# Mutating a minibinder against UPF0223 protein DD902_04880

The target was the UPF0223 protein DD902_04880 from Staphylococcaceae.

Target sequence: MEYTYPIDVDWSQEEMVAVVSFFNAIESYYESQIERDTLMTRYREFKQVVPGKADEKNLFNDFKKQSGYDSYQVIQEAKQHPDQKTLKNS

Starting binder sequence: MEEILRKLEELIEEIKKMGILNEFGAMVLMIFAYQLAEKALKKFSEEETIKILEKMKNEMKELVKKGASASKILNLAIEYVEKVERAQ

Modelled complex:
């Protein structure tokens, strides 16, 4: 692991788990594959921790700067392909 | 409880020694392993919880031997937490 997840030290352990689990799903999309249902479930839980669009954008930008992975693009692809069971970087 | 904490420390030390995780990754793994134990104790005995932790540790070791990335190791821990949450 050459980069870090964007973590807020004020989050509870459950909140950290939700956020890290989401970004791990983004990693899986780029590094192998991810089931759409798993990704979307983790995204919904992530949104419970980070409900604001501005905060979400900041976290996505921070993760992209460190990892190179574009979380926004992955979520948009998942929303646009509701019939696909498995998503991966092409 | 003391045995579970010892097993958690053992798991982290063993995976760290394999060189796949930096200090940040080891801290993240500790958080997930602790969450796994806490959630498992709500549904299973202490003995069963120890078996779950040992099973996860052994699976992580196999993944590292096969060249798995740090993100795959963390994904396994995430999947264990989710599986225990959905149990029953």
């Amino acid at each position: 692991m050459e980069y870090t997840y964007p973590i807020d030290v004020d989050w509870s352990q459950e909140e950290m788990v939700a956020v890290v689990s989401f970004f791990n799903a983004i990693e899986s999309y780029y590094e192998s594959q991810i089931e759409r249902d798993t990704l979307m479930t983790r995204y919904r839980e992530f949104k419970q921790v980070v409900p604001g669009k501005a905060d979400e954008k900041n976290l996505f930008n921070d993760f992209k700067k460190q990892s190179g992975y574009d979380s926004y693009q992955v979520i948009q692809e998942a929303k646009q392909h509701p019939d696909q069971k498995t998503l991966k970087n092409s | 409880m003391e045995e579970i904490l010892r097993k958690l420390e053992e798991l982290i030390e063993e995976i760290k020694k394999m060189g796949i995780l930096n200090e940040f990754g080891a801290m993240v793994l500790m958080i997930f392993a602790y969450q796994l134990a806490e959630k498992a104790l709500k549904k299973f005995s202490e003995e069963e919880t120890i078996k779950i932790l040992e099973k996860m540790k052994n699976e992580m070791k196999e993944l590292v031997k096969k060249g798995a990335s740090a993100s795959k190791i963390l994904n396994l821990a995430i999947e264990y937490v989710e599986k225990v949450e959905r149990a029953q």

All structures and binding outcomes here were predicted by a model, not measured.

## F to Y at position 24, N to L at position 75

This pair ranked worse than the starting design. Binder F24, in helix 2, had rested against target loop residues T4, Y5 and I7, and binder N75, in helix 4, against target N24. The variant could not be placed reliably, and neither mutation could be singled out.

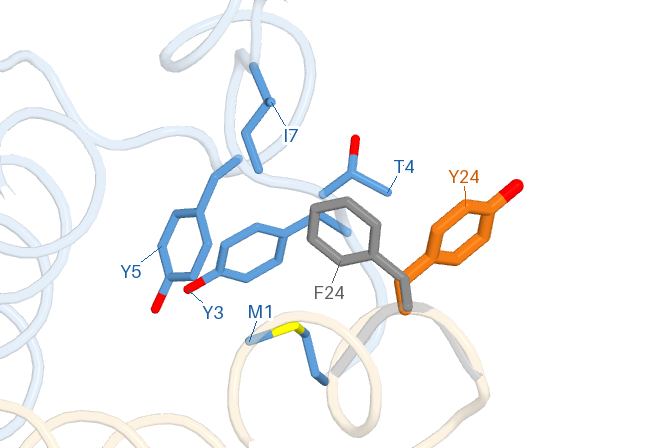
F to Y at position 24, overlaid on the earlier pose, with the old side chain gray, the new one orange and target residues including T4, Y5 and I7 blue. Each close-up shows one of several predicted models, with close polar atoms joined by dashes; the text follows the consensus of the predictions, so the two can differ.

## S to D at position 71

The predicted effect of this mutation was negative. Binder S71 had touched target E27 and hydrogen-bonded to target E31 and, through its backbone, target N24. The new pose was uncertain, but a carboxylate would plausibly be repelled by the two glutamates.

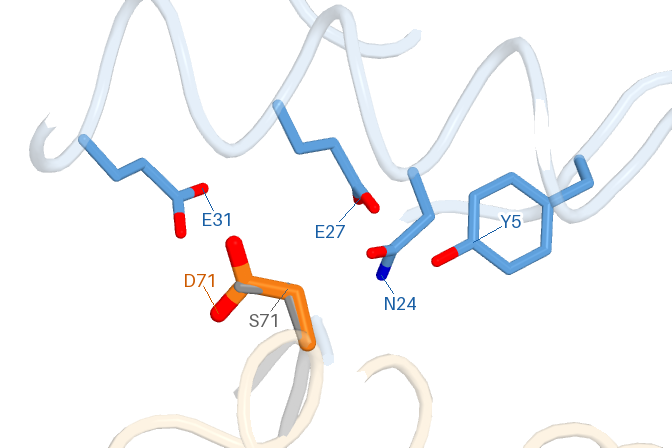
S to D at position 71, overlaid on the earlier pose near target N24, E27 and E31.

## F to Q at position 24, I to T at position 78

This variant came out behind in the prediction, so the start remained the working design. Polar side chains replaced two hydrophobic ones, which had lain against the target loop and against target S21 and N24, respectively. No dependable pose emerged to show what either did.

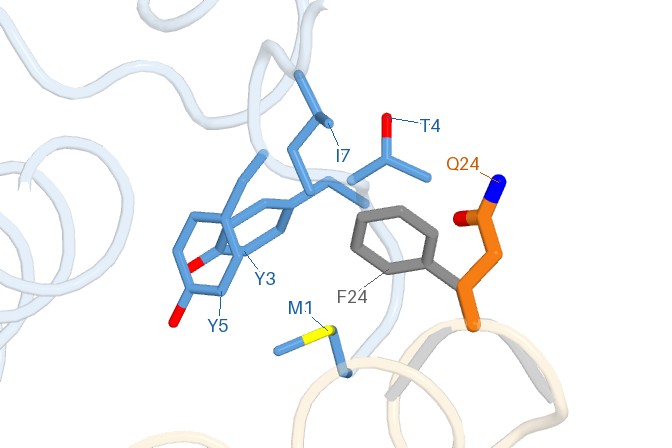
F to Q at position 24, overlaid on the earlier pose near target T4, Y5 and I7.

## F to Q at position 24, Q to V at position 35

Predicted affinity was far higher, and both mutations entered the working design. Binder Q24 gave up the ring's contact with target I7 but stayed against T4 and Y5, adding a hydrogen bond to the Y5 backbone. Binder position 35 traded a hydrogen bond to target Q13 for hydrophobic contact with V17. Binder N22 also gained contacts with target M1 and the Y3 backbone, and binder V28 with target V20.

An amide suits exposed loop backbone, and valine suits a nonpolar patch, but neither was tested alone. Q24 had also appeared in the preceding variant, so the accompanying mutation mattered.

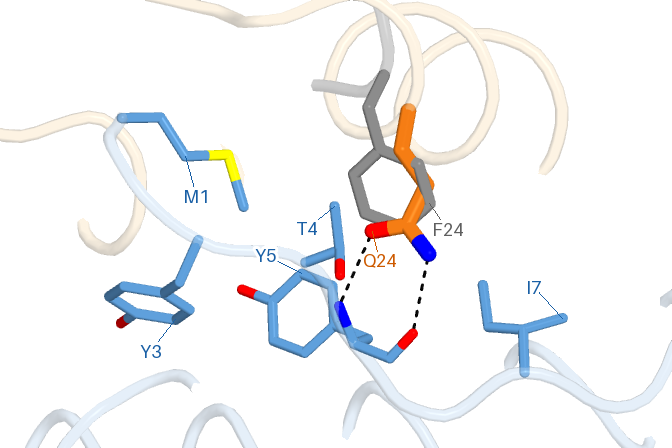
F to Q at position 24, beside target T4, Y5 and I7.

## L to I at position 74

Isoleucine ranked better and was carried forward. Binder L74 had leaned on target Y5, whereas I74 only grazed Y5, V20 and N24. However, binder V28 now reached target Y5, and binder N75 hydrogen-bonded to target N24. The differently branched side chain may have let its neighbors settle more favorably.

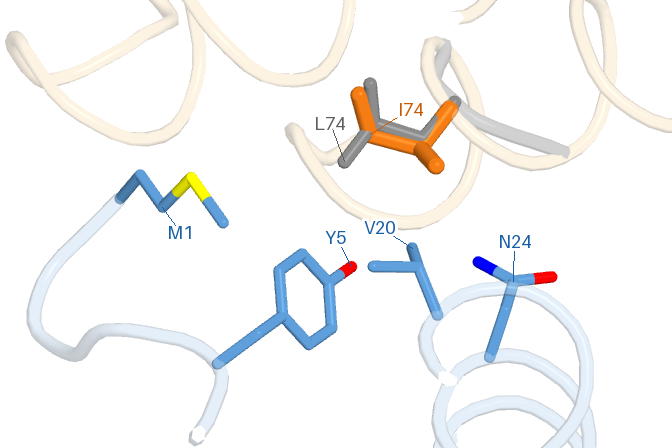
L to I at position 74, among target Y5, V20 and N24.

## G to R at position 25, I to V at position 78

Predicted affinity was essentially unchanged, and neither mutation was kept. Where binder G25 had skimmed target M1, arginine lay against Y3 and Y5 and hydrogen-bonded to the Y3 backbone. Binder V78 preserved the contacts with target S21 and N24. Losses elsewhere, including the backbone hydrogen bond between binder I20 and target M1, may have offset the gains.

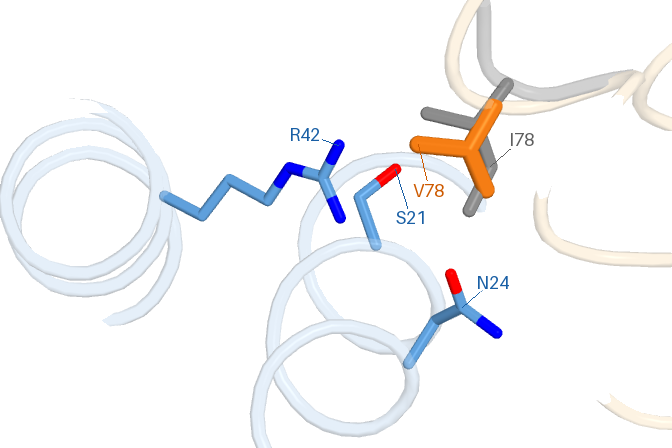
I to V at position 78, near target S21, N24 and R42.

## L to S at position 21, I to L at position 78

These mutations ranked far worse than the working design. Their own contacts did not explain it: position 21 still brushed target M1, and position 78 still met target S21 and N24. Hydrogen bonds from binder I20 to target M1 and binder S69 to target E31 disappeared, suggesting an indirect effect.

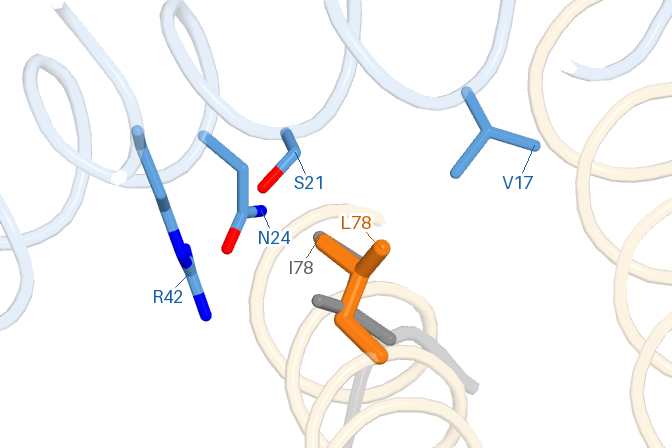
I to L at position 78, near target V17, S21 and N24.

## Q to H at position 24, Y to R at position 34

The variant came out about level in the prediction and was set aside. Binder H24 reproduced glutamine's contacts, including the hydrogen bond to the target Y5 backbone, and added target I7. Binder R34 had only slight contact with target Q13, where tyrosine had rested. Histidine appeared able to fill glutamine's role.

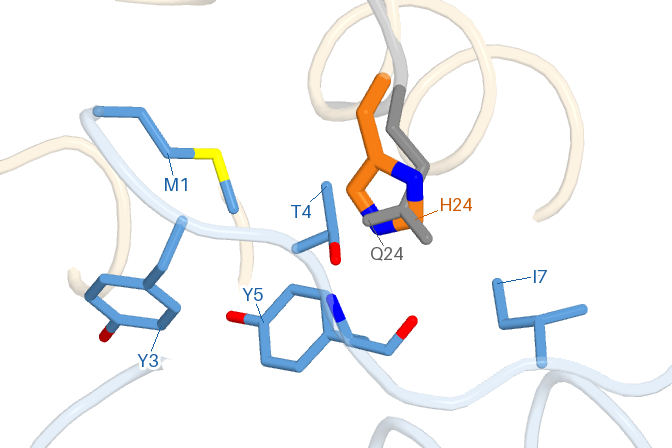
Q to H at position 24, beside target T4, Y5 and I7.

## I to W at position 31, V to S at position 35

The predicted effect was strongly negative. Binder W31 kept isoleucine's contact with target Q13 and extended to M16, but binder S35 left target V17 and scarcely reached Q13 and E14. Lost hydrophobic contact was a plausible cause, although tryptophan's bulk could also have contributed.

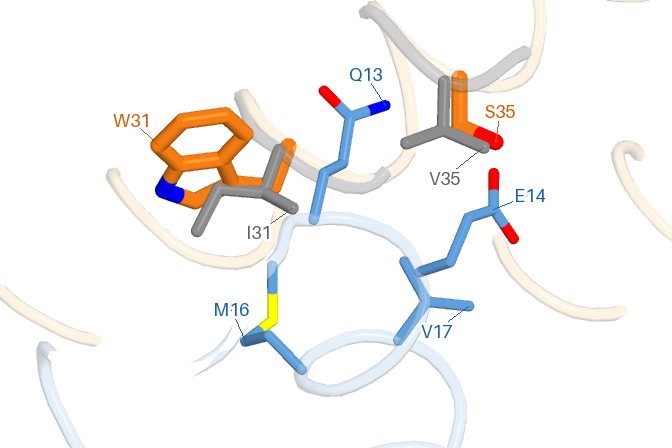
I to W at position 31 and V to S at position 35, facing target Q13, E14, M16 and V17.

## N to F at position 75

With phenylalanine, predicted affinity was far lower. Binder N75 had hydrogen-bonded to target N24, which a phenyl ring cannot do. The model found no trustworthy pose, so a mismatch between the large ring and this polar site remained an inference.

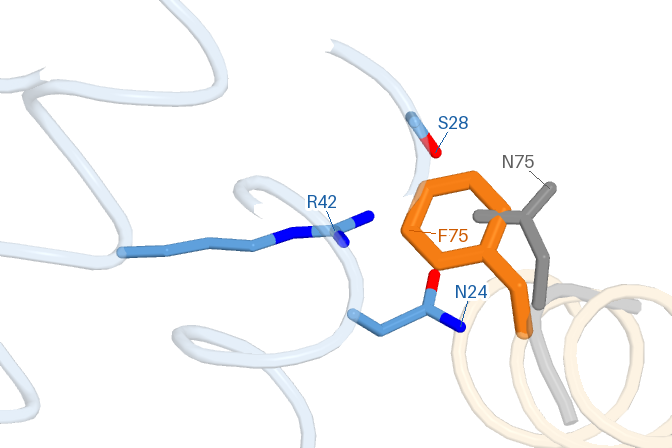
N to F at position 75, overlaid on the earlier pose near target N24, S28 and R42.

## Y to N at position 34, I to V at position 78

This pair came out ahead in the prediction and joined the working design. Binder N34 largely withdrew from target Q13, which binder V35 now contacted, while binder V78 still sat against target S21 and N24. The hydrogen bond from binder S69 to target E31 was lost, so it was apparently dispensable. Smaller side chains may have eased the fit, but V78 had earlier been part of a neutral pair, and neither mutation was isolated.

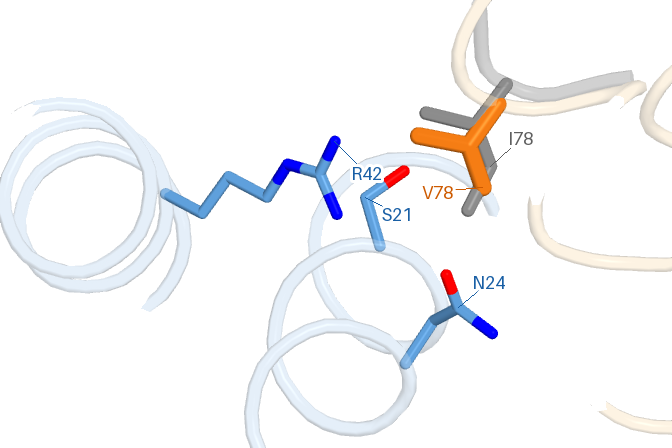
I to V at position 78, facing target S21, N24 and R42.

## N to Q at position 75

The predicted effect was neutral, and N75 stayed. The longer amide lost the hydrogen bond to target N24 and only skirted N24 and S28. This suggested that phenylalanine's penalty had come more from its bulk or nonpolar character than from the missing bond.

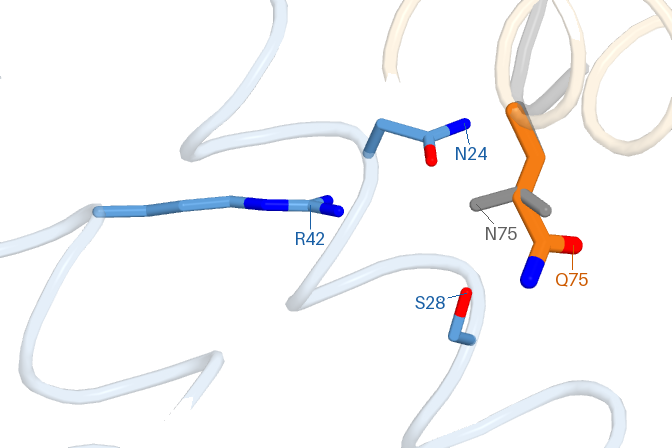
N to Q at position 75, near target N24, S28 and R42.

## N to K at position 34

Lysine ranked about the same and was not adopted. Like asparagine, it hardly reached target Q13, consistent with a peripheral position that could accommodate a charge.

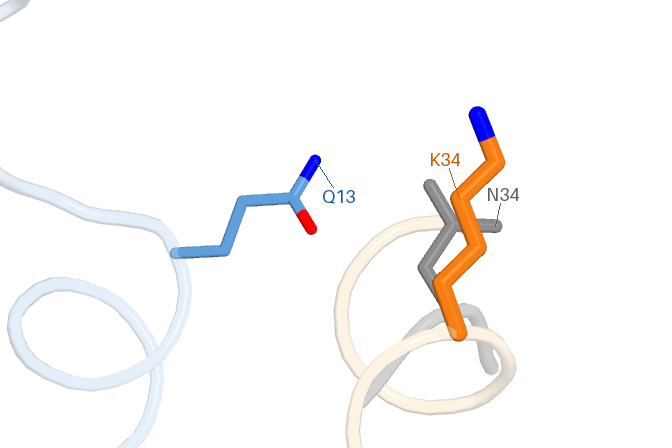
N to K at position 34, beside target Q13.

## I to G at position 20, V to K at position 35

The variant came out far behind in the prediction. Binder G20 lost the backbone hydrogen bond to target M1, and binder K35 exchanged valine's packing against target Q13, E14 and V17 for a salt bridge to E14. Meanwhile, binder K39 lost its own bridge to that glutamate, and binder N22 and Q24 lost contacts with the target loop. Glycine may have loosened the binder's loop, while the new salt bridge seemed merely to replace an existing one.

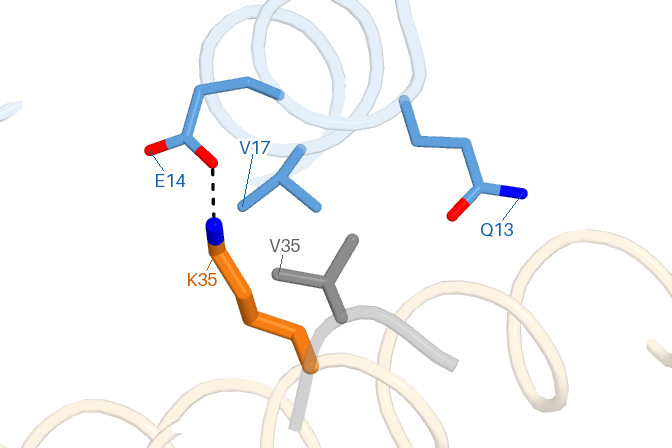
V to K at position 35, facing target Q13, E14 and V17.

## I to F at position 31, F to V at position 32

Predicted affinity was much lower with these mutations. Binder F31 met the same target residues as isoleucine, Q13 and M16, while binder V32 kept target V17 but fell short of V20. Binder N75 and V78 also lost contacts with target N24. A ring at position 31 apparently could not substitute for one at 32.

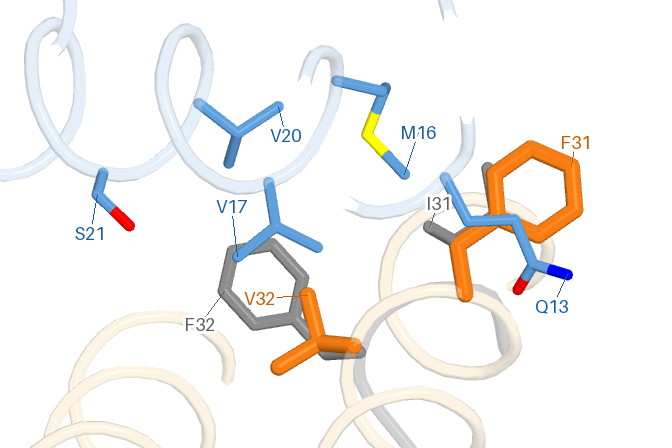
I to F at position 31 and F to V at position 32, near target Q13, M16, V17 and V20.

## Q to A at position 24, I to S at position 74

This variant ranked far worse. Binder A24 held none of glutamine's contacts with target T4 and Y5, and binder S74 only brushed target Y5, where isoleucine had by now settled. Binder N22 also let go of target M1 and Y3. Shortening both side chains probably removed much of the support for the target loop.

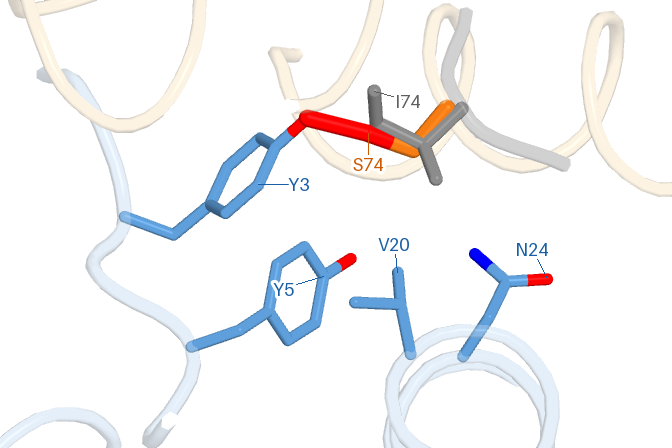
I to S at position 74, among target Y3, Y5, V20 and N24.

## The final design and what the predictions favored

The best design combined F to Q at position 24, Y to N at position 34, Q to V at position 35, L to I at position 74 and I to V at position 78. It ranked far better than the start, with a confidently predicted interface.

Final binder sequence: MEEILRKLEELIEEIKKMGILNEQGAMVLMIFANVLAEKALKKFSEEETIKILEKMKNEMKELVKKGASASKIINLAVEYVEKVERAQ

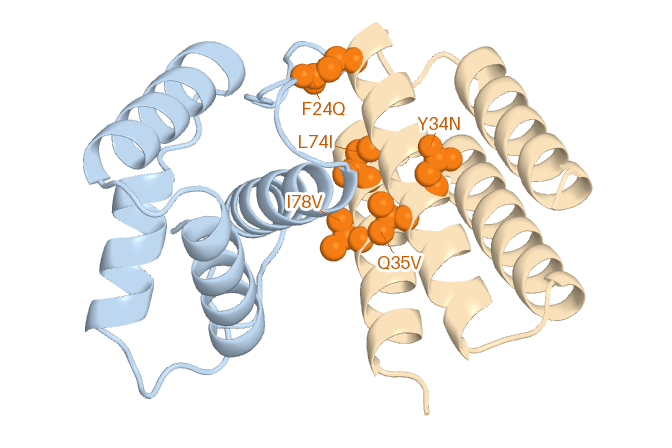
The final complex, with the target pale blue, the binder pale orange and side chains that differ from the start as orange spheres.

At the target's N-terminal loop, the predictions favored hydrogen bonds to the backbone: binder I20 to target M1, binder N22 to target Y3, and glutamine or perhaps histidine at binder position 24 to target Y5, with binder I74 alongside. Around target V17 and V20, they favored hydrophobic side chains from helix 2: V28, a large F32 and a compact V35, with I31 against target Q13 and M16.

Along helix 4, they favored serine at position 71, an amide at 75 and a modest branched hydrophobic residue at 78. Salt bridges joined binder K39 to target E14 and binder E82 to target R42, though neither binder residue was varied. Position 34 tolerated different polar residues.

The clearest things to avoid were aspartate at position 71 and phenylalanine at 75. With less certainty, paired mutations also argued against glycine at 20, serine or lysine at 35, and much shorter side chains at 24, 32 and 74.